# Swapping residues in a minibinder against a Mycobacteriaceae transposase

The target is a transposase from Mycobacteriaceae, or possibly one domain of it.

Target sequence: MTTTDERHEISQLAESGGWLHRDVDRVDVYQRGANRIRVVWQGADTISGATLYQDDIMTTYTRELATLNGWLKR

Starting binder sequence: SLEVLKIEEGLYLFVYETEKGGYPILAALREKGDTYILVAAPKGSFKKRFKTKEDALAEVEKNKAELEAEAKRLEAAAQ

Folding the sequences together gives this model.
Amino acid sequence: MTTTDERHEISQLAESGGWLHRDVDRVDVYQRGANRIRVVWQGADTISGATLYQDDIMTTYTRELATLNGWLKR
Amino acid sequence: SLEVLKIEEGLYLFVYETEKGGYPILAALREKGDTYILVAAPKGSFKKRFKTKEDALAEVEKNKAELEAEAKRLEAAAQ
């Protein structure tokens, strides 16, 4: 893990919170119970955005990395 | 306030901005082939197809008051 790879740091946070992880290209999908988070990365350090799903229904969107961190820590 | 965000090619979200940095999703517009599918959230209260993006955006504007009222109900329920 490096301090310049935010995408990797997010994946470590998710792993520690018990989130299952899938990825294709610049998209990470994290799943824990009824919650799913789809993250679109712009490079390794910036998100284009993240979408929160509950029971397969899109509920919330963010472009802020801090908000994504909050979702993963809940 | 109600905002429109393009989050990827062919996908637009109609969101309600909150002070917590999250955007409750009130409706989504997805390009599918040569049509646009508008689905109001939460729970898909209506779903309509349009030939153009402009027509779909006009439908959202027509329903803006209902969408904003729903956003306020969702925000209050999350207290």

All structures here are computed, and the effects on binding are predictions that no experiment has tested.

## I7T/I25Q/K43G

Binder I7, in strand 1, rests against target Y61, and binder loop residue K43 grazes target I57. Binder I25, in strand 3, lies along target M58, T59, T60 and Y61 and shares a backbone hydrogen bond with T59.

Applied to the starting design, I7T/I25Q/K43G is predicted to disfavor binding. The variant has no reliable placement on the target and is dropped. Making two nonpolar contact residues polar may be the cause, though the swaps cannot be judged separately.

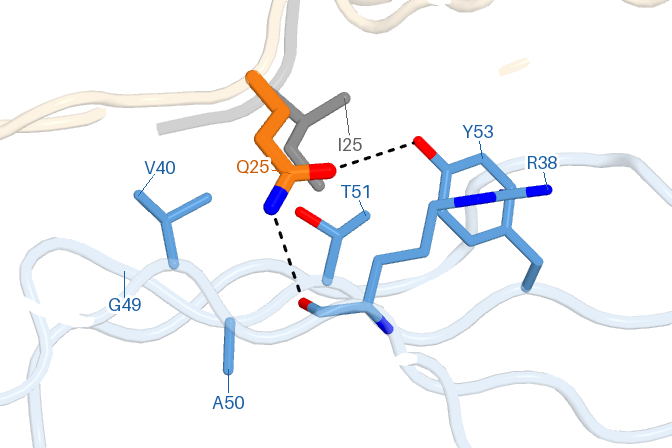
I25Q near target R38, T51 and Y53, with the old binder overlaid on the new pose, the old side chain gray, the new one orange and target residues blue. Only one of the repeated predictions is pictured each time, with dashes for its possible hydrogen bonds; the text counts only contacts that most of the models share.

## L5Y/G21S/P24L/I25L

Binder L5, in strand 1, contacts target Y61. In strand 3, the backbone of G21 hydrogen-bonds to target T62, P24 brushes target T59 and T60, and I25 spans target M58 through Y61.

The short version for L5Y/G21S/P24L/I25L: worse predicted binding. No dependable complex emerges, so contacts cannot identify the harmful swap. The starting design stays.

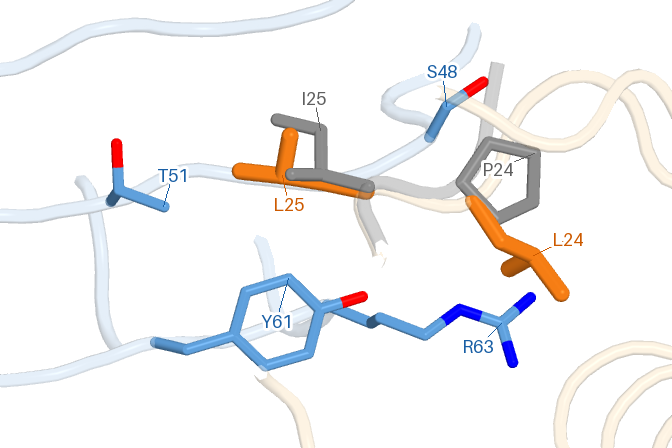
I25L and P24L near target T51, Y61 and R63, with the old binder overlaid.

## P24S

Binder P24 makes only light contact with target T59 and T60. It sits between binder Y23 and I25, which both pair with the target's backbone.

Set against the best design so far, P24S is computed to outperform it and is carried forward. S24 merely grazes target T59, so added contact does not explain the gain. Proline restricts the backbone and lacks an amide hydrogen, and serine may let strand 3 adopt a more regular shape.

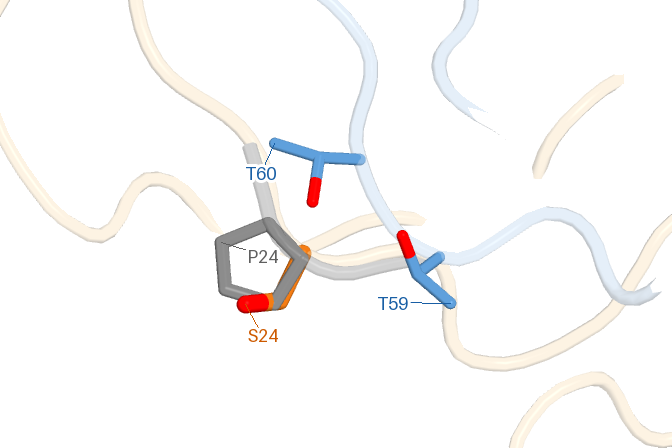
P24S beside target T59 and T60.

## A71R

Binder A71 lies in the helix and has no lasting contact with the target.

Following A71R, the modeled complex is far less stable, and the swap is set aside. The binder's position becomes uncertain, leaving no contacts to explain the loss. The long, charged side chain may be hard to accommodate in this version of the binder.

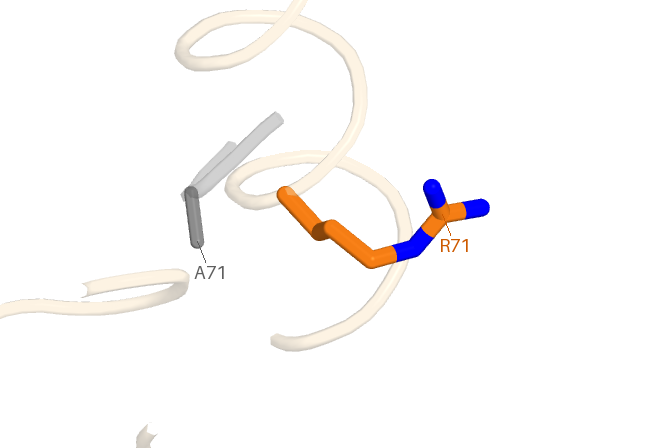
A71R, with no target residue close enough to be drawn.

## A78L

Binder A78, near the end of the helix, makes no consistent target contact.

The A78L variant is expected to keep about the same affinity as the best design so far. L78 reaches target Q54, but contact with this polar residue apparently adds little. The design continues with P24S alone.

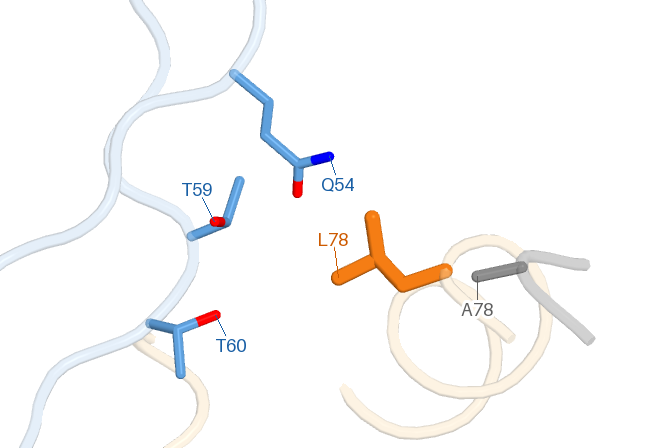
A78L with target Q54, T59 and T60.

## E8Q/G22Y/I25H/R30E

Binder E8, in strand 1, forms a salt bridge with target R38. In strand 3, G22 and R30 lightly touch target Y61 and M58, respectively, while I25 lies along the target strand.

If these swaps are applied, predicted binding falls sharply. The variant finds no convincing pose and is discarded. Glutamine removes the charge of the salt bridge, and histidine puts a polar ring at a central packing site; either could contribute.

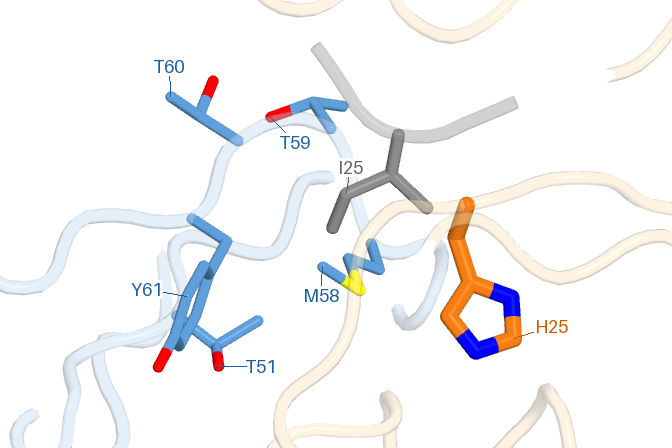
I25H with target T51 and M58 through Y61.

## L5Y/G21S/I25L/F50E

Binder L5 and I25 both contact target Y61, and binder G21 hydrogen-bonds to target T62. Binder F50, in strand 5, has no persistent target contact.

Applied to the best design so far, this set strongly disfavors binding in the prediction and is not kept. No trustworthy interface is available to inspect. Besides the changes at the contact surface, replacing an aromatic ring with a charge might disturb the binder's own fold.

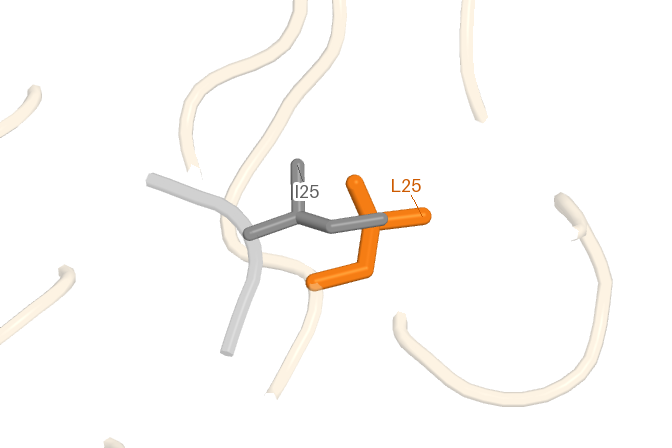
I25L with the old binder overlaid and no target residue near enough to be drawn.

## K6Y/S24N/I25F/K43Y

Binder K6 in strand 1, S24 in strand 3 and K43 in a loop skim target R63, T59 and I57, respectively. Binder I25 sits against target M58 through Y61.

In short, much worse binding is expected, and the variant is dropped. Its placement is unresolved. Phenylalanine could crowd the paired strands, but the other swaps may share the blame.

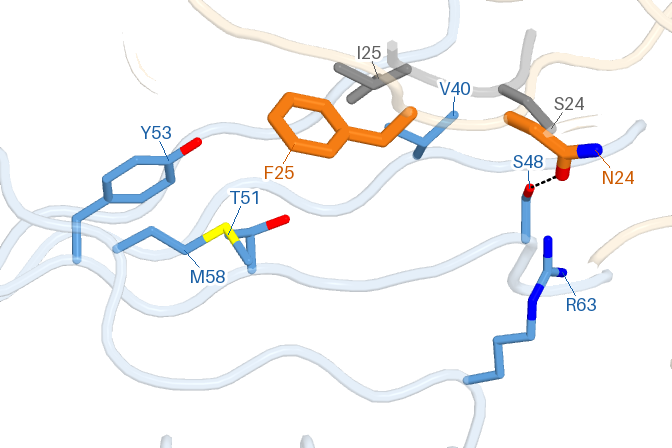
I25F and S24N near target T51, Y53 and M58, with the old binder overlaid.

## E8K/L11V/Y23S/I25T

Binder E8 pairs with target R38, and binder L11, in strand 2, brushes target M58. Binder Y23 and I25 both lean on target Y61 and bond to the backbones of target Y61 and T59, respectively.

This set is computed to underperform the best design so far by a wide margin. It yields no reliable complex and is left behind. Plausibly, lysine repels target R38 while the smaller polar side chains leave target Y61 less covered.

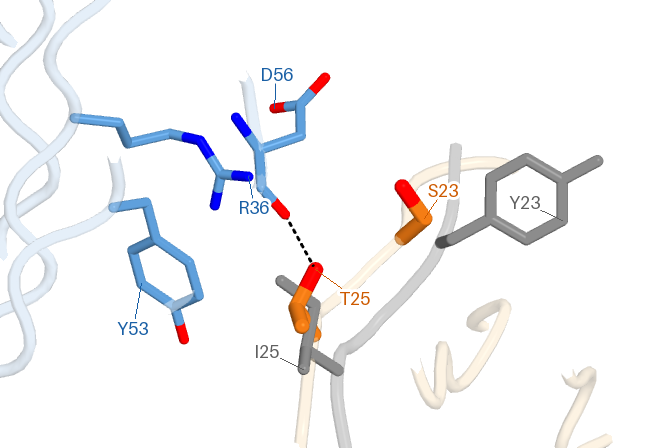
I25T and Y23S near target R36, Y53 and D56, with the old binder overlaid.

## I25L

Binder I25 contacts target M58 through Y61 and pairs with the backbone of T59. Leucine has the same size and similar hydrophobicity but branches one carbon farther out.

Following I25L, the predicted complex is far less stable, with no well-defined pose, so I25 stays. This single swap suggests that shape matters here: branching at the beta carbon suits a strand and may provide a fit that leucine cannot. It may also have contributed to the earlier losses involving I25L.

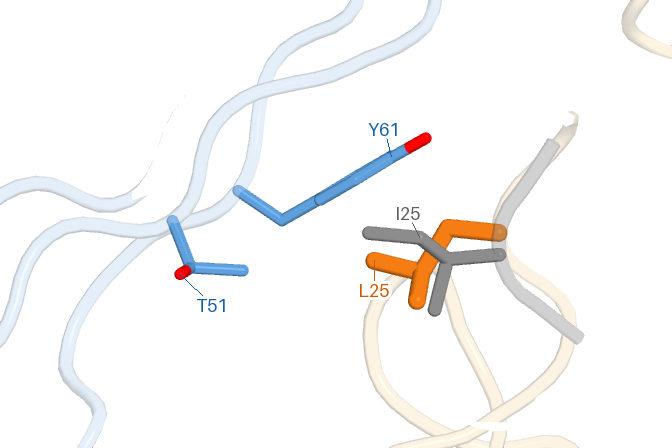
I25L near target T51 and Y61, with the old binder overlaid.

## V39K/A41P/A71R

Binder V39 in strand 4 and A71 in the helix make no sustained target contact. Binder A41, in a loop, grazes target I57 and M58.

The V39K/A41P/A71R variant is predicted to gain affinity, and all three swaps join P24S. R71 hydrogen-bonds to the backbone of target T59, and binder L74 now rests on target I57. P41 only brushes target I57, and K39 stays out of steady contact.

A71R alone was strongly unfavorable, so its effect appears to depend on one or both companions. Perhaps they adjust the binder so that its helix can meet the target.

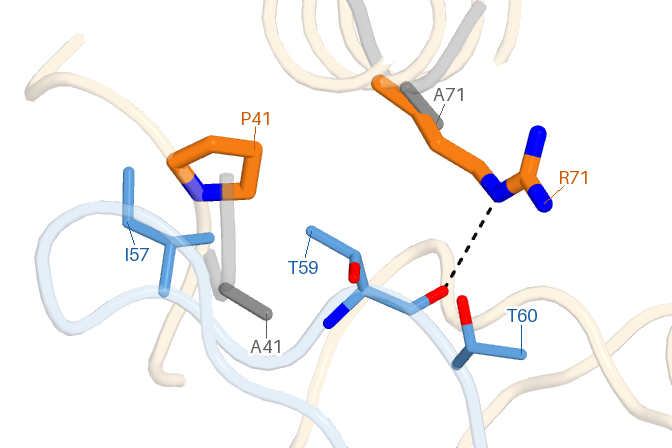
A71R and A41P with target I57, T59 and T60, with the old binder overlaid.

## G22D/P42G/G44P/A78L

Binder G22 in strand 3 lightly touches target Y61, as helix residue A78 now does target Q54. In the binder's loop, P42 lies against target I57, while G44 has no regular target contact.

If these swaps are applied, computed binding goes up, and all four are kept. D22 settles against target T60 and L78 against target Q54. G42 retains only slight contact with target I57, P44 gains none, and binder G21 loses its hydrogen bond to target T62. The new packing may outweigh these losses, but no single swap can be credited.

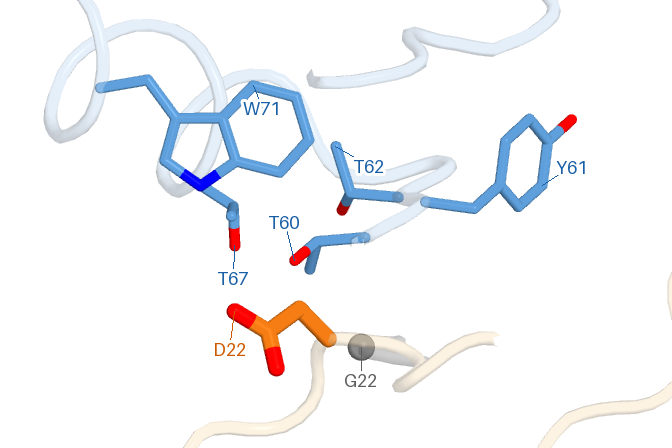
G22D with target T60, Y61, T62, T67 and W71.

## R71Q

Binder R71 reaches from the helix to lie against target T59 and hydrogen-bond to its backbone.

Applied to the best design so far, R71Q is predicted to disfavor binding, so arginine stays. Q71 just grazes target T59, and a new contact between binder P41 and target M58 does not compensate. Arginine's longer reach probably enables the hydrogen bond, supporting a role for R71 in this setting.

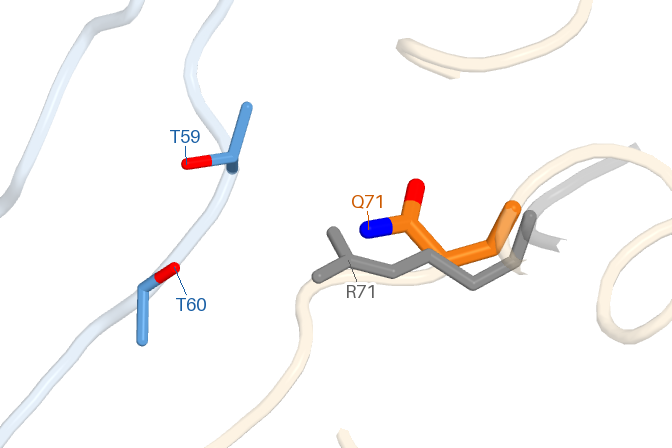
R71Q beside target T59 and T60.

## E8F/L13V/R71F/L78V

Binder E8 forms the salt bridge to target R38, and binder L13, in strand 2, contacts target Y61. On the helix, R71 bonds to target T59 and L78 meets target Q54.

The short version for this set: far weaker predicted binding. The variant cannot be placed with confidence and is discarded. Phenylalanine can supply neither the salt bridge nor the side-chain hydrogen bond, and the shorter valines may loosen the packing.

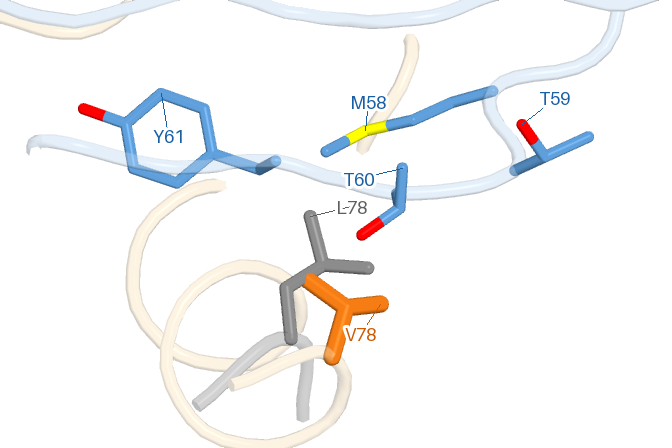
L78V near target M58 through Y61, with the old binder overlaid.

## I7L

Binder I7, in strand 1, is among the side chains gathered around target Y61.

Measured against the best design so far in the model, I7L falls far short, and isoleucine is retained. L7 still contacts target Y61, but neighboring binder K6 loses the backbone hydrogen bond it now makes to target R63. As at position 25, beta branching may help hold the strand in a suitable shape.

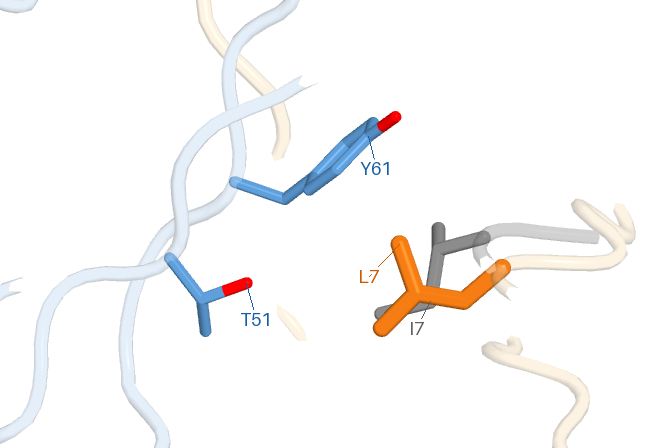
I7L with target T51 and Y61.

## K6P/D22P/R71A/L78Q

The backbone of binder K6 bonds to target R63, and binder D22 contacts target T60. From the helix, R71 and L78 engage target T59 and Q54.

Following these swaps, the modeled complex is much less stable, and none is kept. The binder shifts: P6 grazes target V24, while P22, A71 and Q78 meet target S48, Y61 and T60, respectively. Binder P41 gains contact with target M58, and binder L74 leaves target I57. Prolines in two strands and the missing arginine could all undermine the original arrangement.

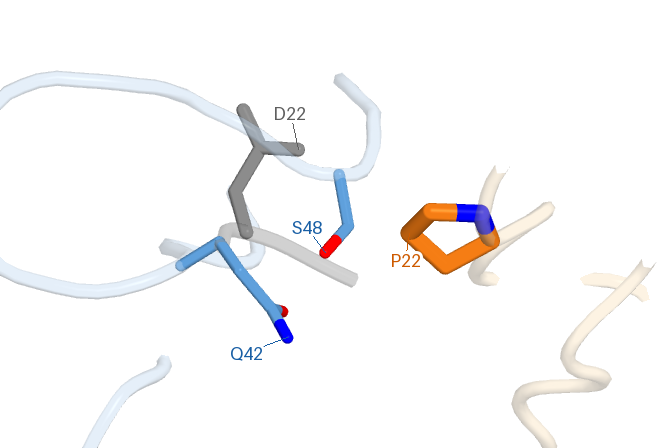
D22P near target Q42 and S48, with the old binder overlaid.

## P24S/V39K/A41P/A71R with G22D/P42G/G44P/A78L

The best design overall: SLEVLKIEEGLYLFVYETEKGDYSILAALREKGDTYILKAPGKPSFKKRFKTKEDALAEVEKNKAELEAERKRLEAALQ

With these eight swaps, it is predicted to bind far better than the starting design, through a confidently modeled interface.

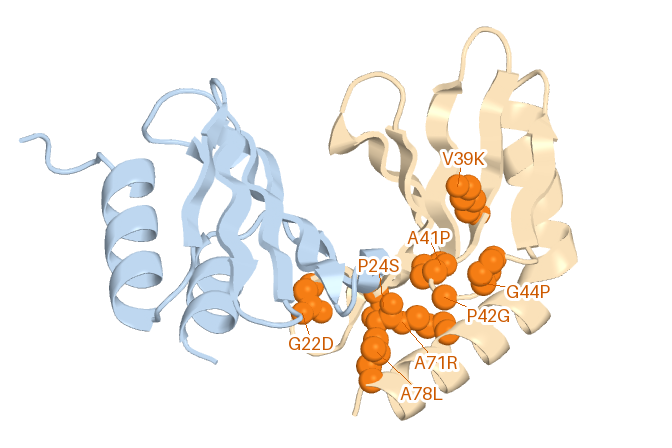
The final complex, with the target pale blue, the binder pale orange and side chains that differ from the start as orange spheres.

## What this target wants from a binder

The predictions favor a binder strand that pairs with the backbone of target T59 and Y61 through binder I25 and Y23. These two residues, with binder L5, I7 and L13, surround target Y61 with aliphatic and aromatic side chains. At binder positions 7 and 25, isoleucine is strongly preferred even to leucine, and at position 24 serine is preferred to proline.

Around this center, the favored design keeps acidic E8 opposite target R38 and a backbone hydrogen bond from K6 to target R63. Binder D22, L74 and L78 add packing against target T60, I57 and Q54, though none has a separately demonstrated benefit. At binder position 71, the long hydrogen-bond donor arginine is favored, but only in designs that also carry K39 and P41.

The predictions argue against reshaping either isoleucine and against proline in the contacting strands. More tentatively, since those swaps came in groups, they also discourage removing the charge at binder position 8 or placing small polar side chains around target Y61.